# Nanobody substitutions against ribosome hibernation promoting factor

The target is ribosome hibernation promoting factor from Planctomycetota.

Target sequence: MQLNMTGRHIDISDAMRDYSQGKVDKLARYYDRITSVDVICEQEASRYRVEMVVRADHKHTFVAHVDASEFYEAVDLLVDKMGRQLTDHKDKVRNRKHSKTGLRMPEAE

Starting nanobody, numbered sequentially along the chain: EVQLVESGGGVVQPGGSLRLSCVASRIIFRLGDMAWYRQTPGNQRDWLATIFDNGKPFYADSVKGRFTVSRDNAKNTVYLQMNSLRPEDTALYYCRDSDRGYWGQGTLVTVSS

Structure prediction before any mutation:
């Protein structure tokens, strides 16, 4: 999954990129139509403000942000928040599909 | 109904070592990406380390080089090896399953002369 990271007042280390990529890759468990993710990190004193922008098929965009004392903690919280948004969106899309009649389902693997 | 159970806390002198363990209360529950936190009275929980289910570890700057997180997926167990302990490491230590948001009840570590 494509991840872009931007740091404001902070350099983004290889460890920060690796951690973020590992957590972002698990977003697909919530919704499989994600095309890209942007993570914007800003440090102010001893706090991190981290924003996540998830882009999906059909130009859908989801935004979340958190504040935390550690970057890695912020990413964990952010993935939790984003997972809830993606689950809610997936449920709305599935509900609209289930209202159609005459659904054809192939039996092949 | 699923609880995480930490063990291995205790009293140790400065410069000493302890190894904490974390398991799930139910054998069938597979641990996900796991994290260690600690908390002192009157403060928020501080993140210390995360280990992904593939074994890749990450550390807070305050413990890098002294603490090592590891896992044994065959035993469904996560460990925190703490070396060169200092009095400021005295805290209640928690494990957390980051995939599901479950917390343990904590194990107390006291570092004093």
């Amino acid at each position: 999954m494509q991840l872009n990271m931007t740091g404001r007042h902070i350099d983004i280390s290889d460890a920060m990129r690796d951690y973020s990529q590992g957590k972002v890759d698990k977003l697909a468990r919530y919704y499989d139509r994600i095309t890209s993710v942007d993570v914007i990190c800003e440090q102010e004193a001893s706090r991190y403000r981290v924003e996540m922008v998830v882009r999906a098929d059909h130009k859908h965009t989801f935004v979340a942000h958190v504040d935390a004392s550690e970057f890695y903690e912020a990413v964990d919280l952010l993935v939790d928040k984003m997972g809830r948004q993606l689950t809610d969106h997936k449920d709305k899309v599935r509900n609209r599909k289930h209202s159609k009649t005459g659904l054809r389902m192939p039996e092949a693997e | 109904e699923v609880q995480l159970v930490e063990s291995g806390g205790g009293v140790v002198q400065p410069g000493g070592s302890l190894r904490l363990s974390c398991v799930a209360s139910r054998i069938i529950f597979r641990l996900g990406d796991m994290a260690w936190y600690r908390q002192t009275p009157g403060n928020q929980r501080d993140w210390l380390a995360t280990i992904f289910d593939n074994g890749k570890p990450f550390y807070a700057d305050s413990v890098k080089g002294r603490f090592t997180v590891s896992r044994d997926n065959a035993k469904n167990t996560v460990y925190l090896q703490m070396n060169s302990l200092r009095p400021e490491d005295t805290a209640l230590y928690y494990c957390r399953d980051s995939d599901r948001g479950y917390w343990g009840q904590g194990t107390l570590v006291t570092v004093s002369s």

All structures and binding effects here are computed predictions, not laboratory measurements.

## Trial 1: Phe52Tyr

The binder's Phe52, in CDR2, rests against the target's Tyr19, Gly22 and Lys23. True or false: Phe52Tyr would favor binding relative to the starting design?

False; it is predicted to disfavor binding. The variant has no reliable placement on the target. Adding a hydroxyl to the rigid ring may make it too long to fit against this helix. The starting design remains the current lead.

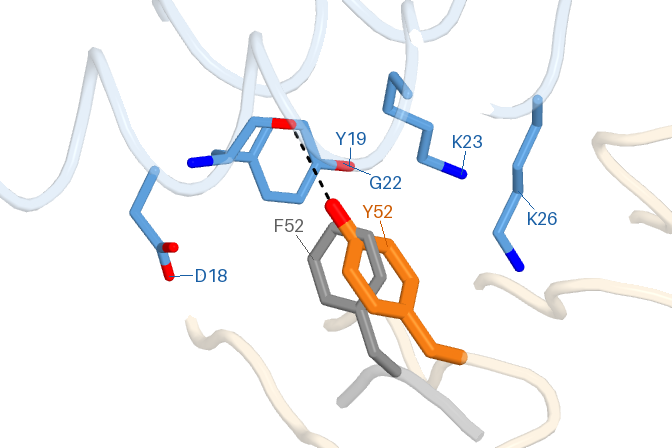
Phe52Tyr, with the old side chain gray, the new one orange, and target residues including Tyr19, Gly22 and Lys23 blue. Throughout, dashed lines are the polar contacts of just the one model drawn; a bond that most other predictions lack is treated as absent in the text.

## Trial 2: Phe29Ser and Phe58Ala

The binder's Phe29, in CDR1, has no consistent target contact, while Phe58, in CDR2, touches the target's Ala15, Asp18, Tyr19 and Tyr72. What would you expect from Phe29Ser with Phe58Ala?

Expect stronger binding, probably. Neither new residue holds a contact, but the nanobody shifts. Its framework Tyr37 gains a hydrogen bond to target Glu70, and its Trp47 trades target Glu70 for Tyr19. Binder Thr50 loses a hydrogen bond to target Tyr19, and binder Lys56 a salt bridge to target Asp18. Less bulk at 58 may permit a better fit, though neither substitution is tested alone. Both enter the current lead.

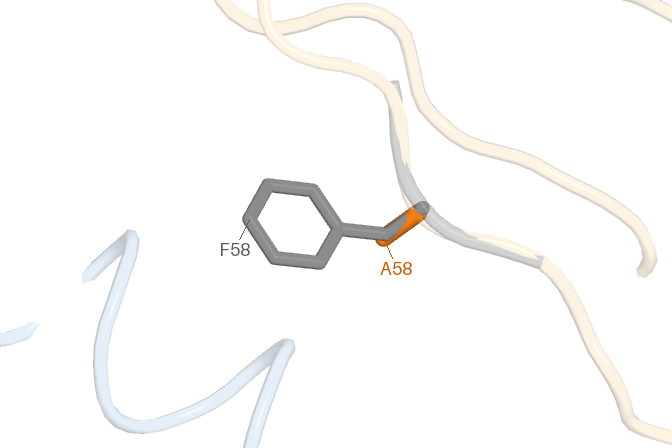
Phe58Ala, with the old binder laid onto the new pose and no target residue near enough to draw.

## Trial 3: Arg96Asn and Ser98Asn

In the binder's CDR3, Arg96 forms a salt bridge with target Asp76, and Ser98 grazes target Tyr19, Lys23 and Asp76. Is Arg96Asn with Ser98Asn beneficial, detrimental or neutral?

Strongly detrimental, by prediction, and no dependable pose emerges. Losing the positive charge opposite the target's acidic helix is a plausible cause, although the change at 98 may contribute.

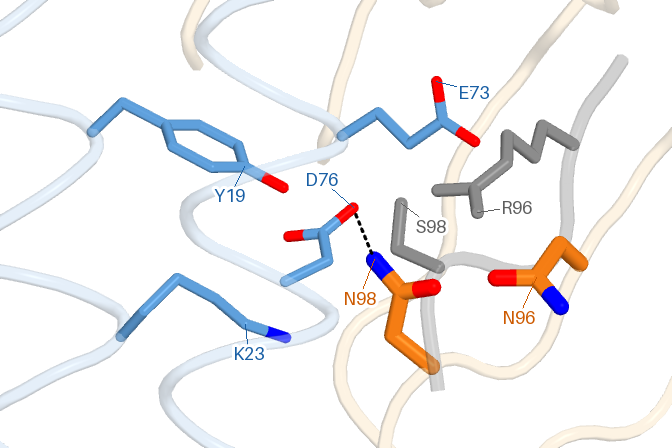
Arg96Asn and Ser98Asn beside target Tyr19, Lys23, Glu73 and Asp76.

## Trial 4: Lys56Ile

In the current lead, Lys56 of CDR2 makes no lasting contact with the target. True or false: Lys56Ile would favor binding?

False; predicted binding falls sharply. The variant cannot be placed with confidence, and the contacts do not explain why.

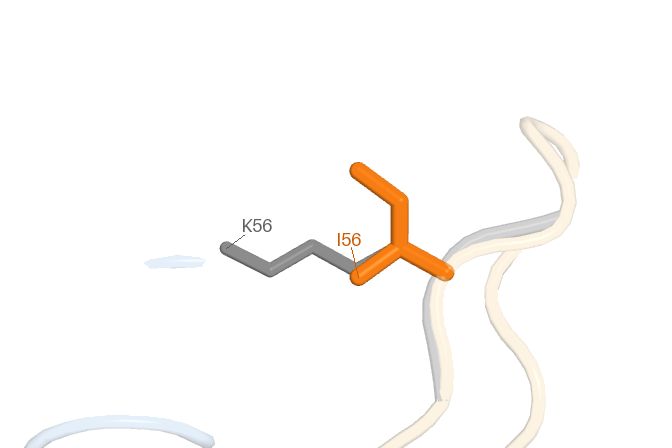
Lys56Ile laid onto the earlier pose, with no target residue close enough to show.

## Trial 5: Asp99Ala

The binder's Asp99, in CDR3, forms salt bridges with target Lys23 and Lys26. What would you expect from Asp99Ala?

Expect weaker binding, likely. Ala99 keeps no steady hold on the target. A methyl group cannot pair with lysine, so the missing charge probably accounts for the loss.

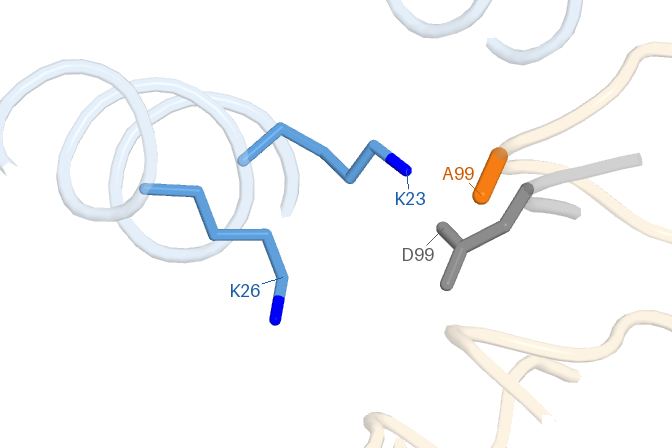
Asp99Ala beside target Lys23 and Lys26.

## Trial 6: Arg96Ile

The binder's Arg96 pairs with target Asp76. Which label suits Arg96Ile: beneficial, detrimental or neutral?

Detrimental, with a large computed loss and no trustworthy pose. This single substitution suggests that arginine's charge or reach matters here, since isoleucine supplies neither.

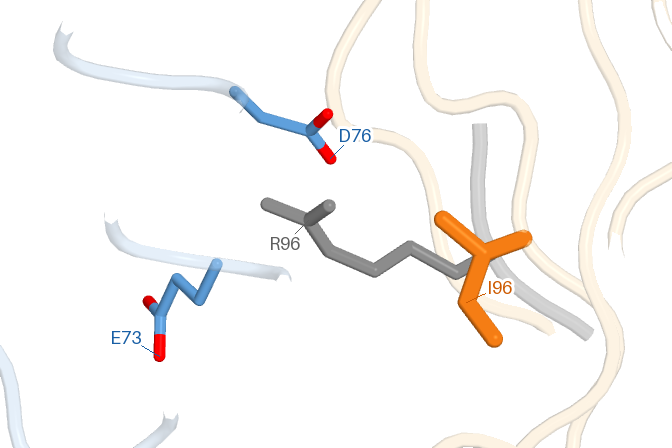
Arg96Ile near target Glu73 and Asp76.

## Trial 7: Asp33Gly

The binder's Asp33, in CDR1, forms salt bridges with target Lys23 and Lys26 and also leans against the latter. True or false: Asp33Gly would favor binding?

False; it is predicted to disfavor binding greatly, and the pose becomes uncertain. Glycine removes the carboxylate and can loosen the backbone, probably costing the binder an anchor.

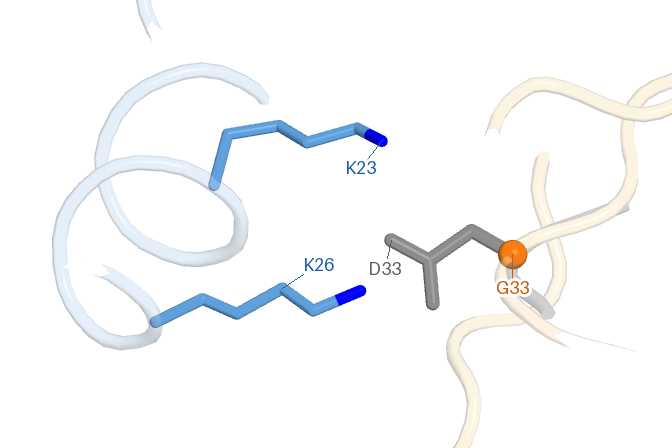
Asp33Gly laid onto the earlier pose, with target Lys23 and Lys26.

## Trial 8: Phe52Gln

The binder's Phe52 still lies against target Tyr19, Gly22 and Lys23. What would you expect from Phe52Gln?

Expect stronger binding, probably. Gln52 keeps those neighbors and adds a hydrogen bond to the backbone of target Tyr19. The pose shifts: binder Thr50 gains a hydrogen bond to target Asp76, binder Trp47 leaves target Tyr19 for Glu70 and Glu73, and binder Tyr37 releases target Glu70. A flexible side chain with a polar tip seems to suit this helix better than a ring. Phe52Gln joins the current lead.

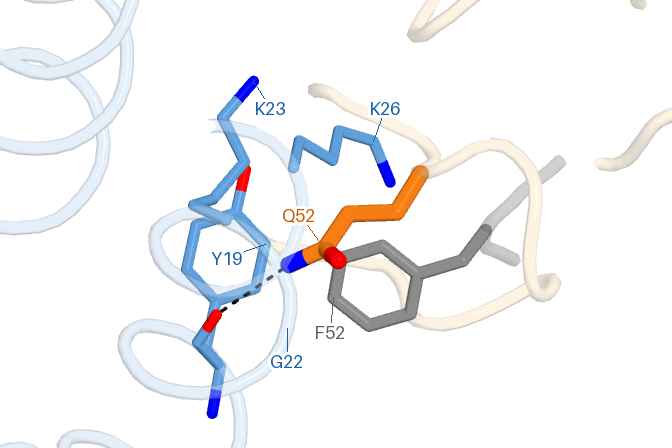
Phe52Gln with target Tyr19, Gly22, Lys23 and Lys26.

## Trial 9: Thr50Lys and Arg96Gly

The binder's Thr50, in CDR2, touches and hydrogen-bonds to target Asp76, while its Arg96 has no stable partner in this pose. Is Thr50Lys with Arg96Gly beneficial, detrimental or neutral?

Severely detrimental, in the prediction, with no clear placement. Lysine could in principle pair with aspartate but may be too long here, and removing the arginine could also hurt. The two effects cannot be separated.

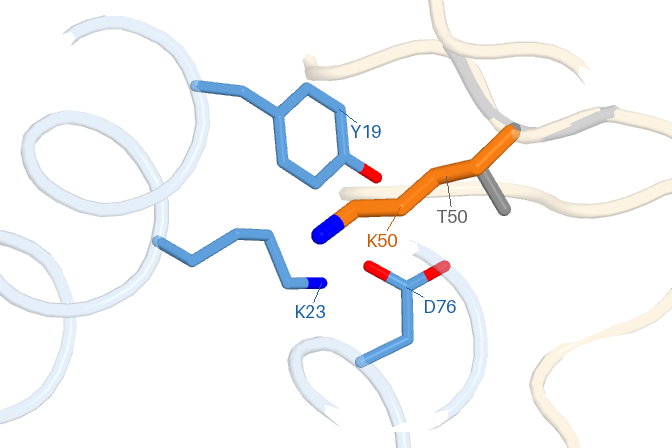
Thr50Lys laid onto the earlier pose, with target Tyr19, Lys23 and Asp76.

## Trial 10: Asp33Glu and Tyr59Asn

The binder's Asp33 pairs with target Lys23 and Lys26, and its Tyr59, in CDR2, only brushes target Tyr72. True or false: Asp33Glu with Tyr59Asn would favor binding?

False; modelled binding is much weaker, and no convincing pose appears. Glutamate keeps the charge but may carry it too far, or the lost tyrosine may have supported the binder's own structure.

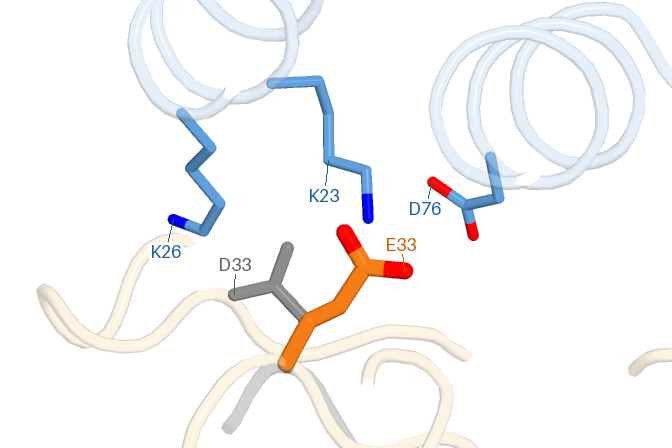
Asp33Glu laid onto the earlier pose, with target Lys23, Lys26 and Asp76.

## Trial 11: Asp33Asn

The current lead retains Asp33 and its salt bridges to target Lys23 and Lys26. What would you expect from Asp33Asn?

Expect far weaker binding, likely. The variant's placement is unresolved. Asparagine has nearly the same shape as aspartate but is neutral, which points to charge as the important property.

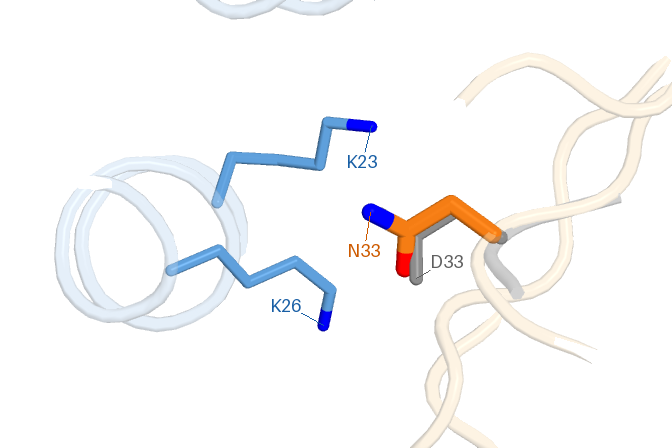
Asp33Asn laid onto the earlier pose, beside target Lys23 and Lys26.

## Trial 12: Asp33Glu and Asp53Arg

Binder Asp33 pairs with target Lys23 and Lys26, and binder Asp53, in CDR2, with target Lys26 and Arg29. Which label suits Asp33Glu with Asp53Arg: beneficial, detrimental or neutral?

Detrimental, by a wide predicted margin, and without a reliable pose. Arginine may be repelled by this basic patch. However, Asp33Glu is also part of the poor result in trial 10, so either substitution could be responsible.

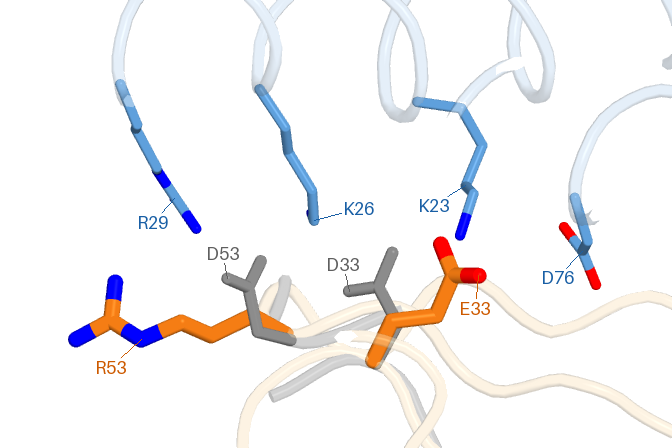
Asp33Glu and Asp53Arg laid onto the earlier pose, with target Lys23, Lys26, Arg29 and Asp76.

## Trial 13: Asp53Glu

The binder's Asp53 forms salt bridges with target Lys26 and Arg29. True or false: Asp53Glu would favor binding?

True, according to the prediction. Glu53 keeps the same partners, and binder Asp99 gains a salt bridge to target Lys26. The extra methylene may let neighboring acids share the basic patch more comfortably. Asp53Glu is carried into the current lead.

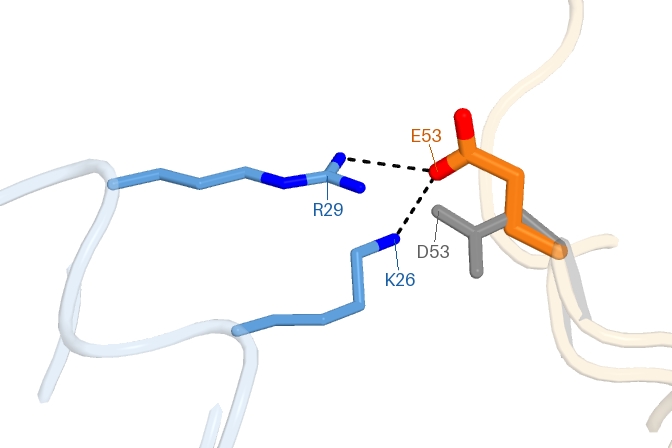
Asp53Glu with target Lys26 and Arg29.

## Trial 14: Glu53Asp and Ala58Tyr

Binder Glu53 pairs with target Lys26 and Arg29, and binder Ala58 now nestles against target Tyr19 and Tyr72. What would you expect from Glu53Asp with Ala58Tyr?

Expect much weaker binding, likely. Asp53 bridges only to target Lys26, while Tyr58 touches both tyrosines and target Ala15. The binder shifts, losing the packing of its Thr50 on target Asp76 and of its Gln52 on target Gly22 and Lys23. The ring may wedge the surfaces apart, compounding the return to the shorter acid.

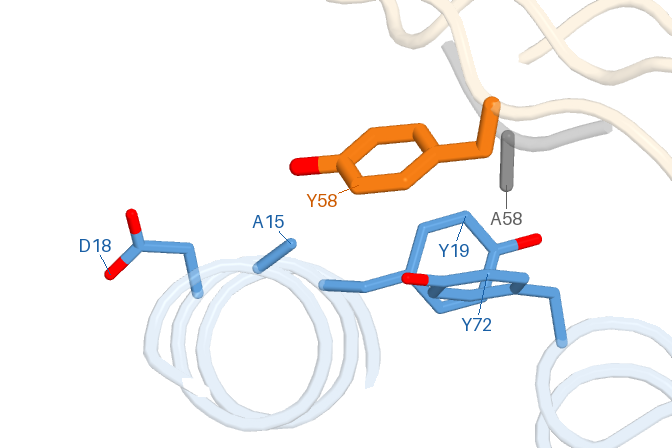
Ala58Tyr among target Ala15, Asp18, Tyr19 and Tyr72.

## Trial 15: Gln52Leu and Ala58Phe

Binder Gln52 lies along target Tyr19, Gly22 and Lys23, hydrogen-bonding to the Tyr19 backbone, while binder Ala58 meets target Tyr19 and Tyr72. Is Gln52Leu with Ala58Phe beneficial, detrimental or neutral?

Strongly detrimental, as computed. Leu52 touches only target Tyr19, and Phe58 adds target Ala15. Binder Thr50 moves its hydrogen bond from target Asp76 to Tyr19, and binder Arg96 gains a salt bridge to target Asp80. These gains apparently cannot offset the lost glutamine contacts, crowding at 58, or both.

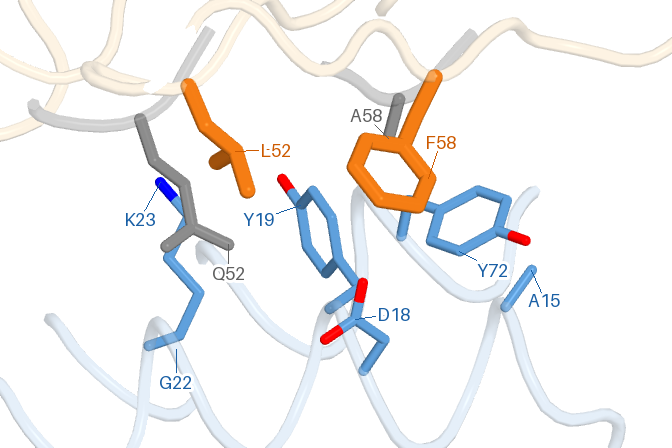
Gln52Leu and Ala58Phe with target residues including Ala15, Tyr19, Gly22, Lys23 and Tyr72.

## Trial 16: Ala58Ser

The methyl group of binder Ala58 sits against target Tyr19 and Tyr72. True or false: Ala58Ser would favor binding?

False; predicted binding drops steeply, and the pose is undetermined. Small size alone seems insufficient, perhaps because burying a hydroxyl against these rings costs it favorable contact with water.

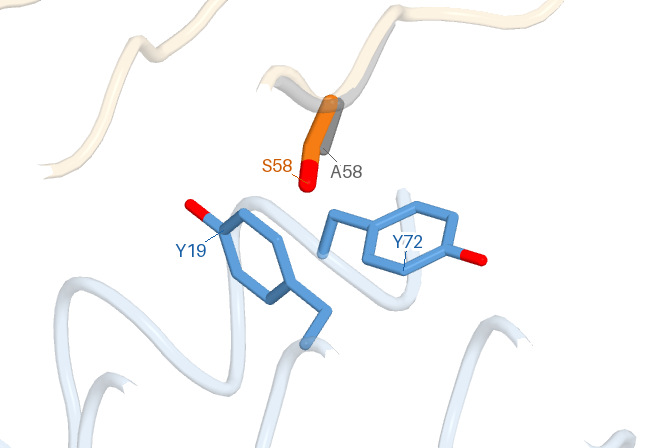
Ala58Ser laid onto the earlier pose, with target Tyr19 and Tyr72.

## Trial 17: Lys56Ile and Pro57Ile

In the binder's CDR2, Lys56 now touches target Asp18 and forms a salt bridge with it, while Pro57 skims target Tyr19. What would you expect from Lys56Ile with Pro57Ile?

Expect stronger binding, probably. Ile56 lies against target Asp18 and Tyr19, and Ile57 has no persistent contact. Lys56Ile alone fares very poorly in trial 4, so context appears to matter. Replacing proline may free the loop to position Ile56, or the intervening substitutions may have brought it within reach. Both isoleucines enter the current lead.

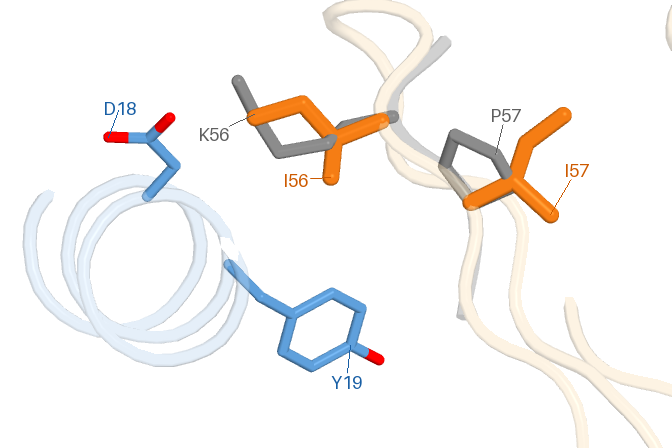
Lys56Ile and Pro57Ile beside target Asp18 and Tyr19.

## Trial 18: Gln52Leu and Ala58Phe

In the updated current lead, Gln52 keeps its hydrogen bond to the backbone of target Tyr19 and its packing along that helix, and Ala58 still meets target Tyr19 and Tyr72. Is Gln52Leu with Ala58Phe beneficial, detrimental or neutral here?

Detrimental, again with a large predicted loss, and this time no credible pose forms. The altered loop does not rescue the pair, which probably suffers from the same lost hydrogen bond or excess bulk.

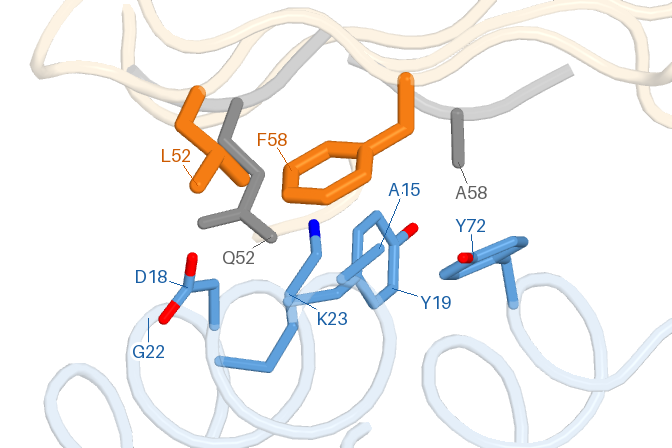
Gln52Leu and Ala58Phe near target Ala15, Asp18, Tyr19, Gly22, Lys23 and Tyr72.

## Trial 19: Thr50Ser and Asp99Glu

Binder Thr50 touches target Tyr19 and Asp76, hydrogen-bonding to the latter, and binder Asp99 pairs with target Lys26 and Arg29. True or false: Thr50Ser with Asp99Glu would favor binding?

False; predicted binding is about unchanged. Ser50 keeps the hydrogen bond but loses the packing, while Glu99 keeps the salt bridges and adds packing against target Lys26. Binder Ile56 loses touch with target Asp18. Preserving the polar interactions may explain the tie, though opposing effects could also cancel. Neither substitution is kept.

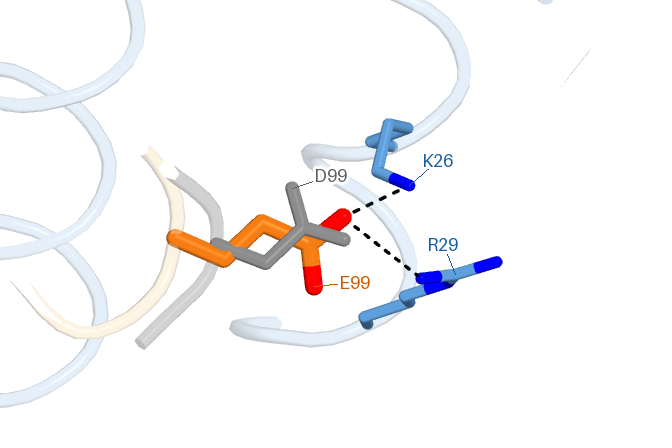
Asp99Glu with target Lys26 and Arg29.

## The resulting design and what the target wants

The best design overall comes from trial 17 and carries Phe29Ser, Phe52Gln, Asp53Glu, Lys56Ile, Pro57Ile and Phe58Ala. It is predicted to bind far better than the starting nanobody, with a confidently modelled interface.

Final sequence: EVQLVESGGGVVQPGGSLRLSCVASRIISRLGDMAWYRQTPGNQRDWLATIQENGIIAYADSVKGRFTVSRDNAKNTVYLQMNSLRPEDTALYYCRDSDRGYWGQGTLVTVSS

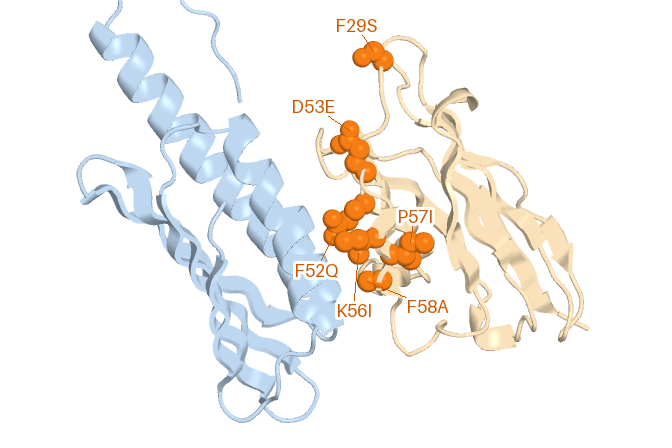
The whole final complex, with the target pale blue, the binder pale orange and the side chains that differ from the start as orange spheres.

The predictions favor a cluster of binder acids facing the target's Lys23, Lys26 and Arg29. Aspartate is preferred at 33, where every variant tried fares much worse. Glutamate beats aspartate at 53, and either acid appears workable at 99. Removing or reversing these charges is disfavored.

Along the same target helix, the predictions favor glutamine at binder position 52, which both packs and hydrogen-bonds, and a small nonpolar alanine at 58 against target Tyr19 and Tyr72. Designs with an aromatic ring at either position, leucine at 52 or serine at 58 do less well, though several of those comparisons involve paired substitutions. Isoleucine at 56 has support only alongside Ile57 in the later design.

Opposite the target's acidic helix, the predictions favor a short hydroxyl-bearing residue at binder position 50 for target Asp76, and arginine at 96, which finally pairs with target Asp80. The binder's framework completes the interface, with Trp47 against target Glu70, Tyr72 and Glu73, and Ala60 against Glu70. Binder Asp61 makes a backbone hydrogen bond with target Glu70 despite their like charges. These framework positions are never varied, so their preferences remain unknown.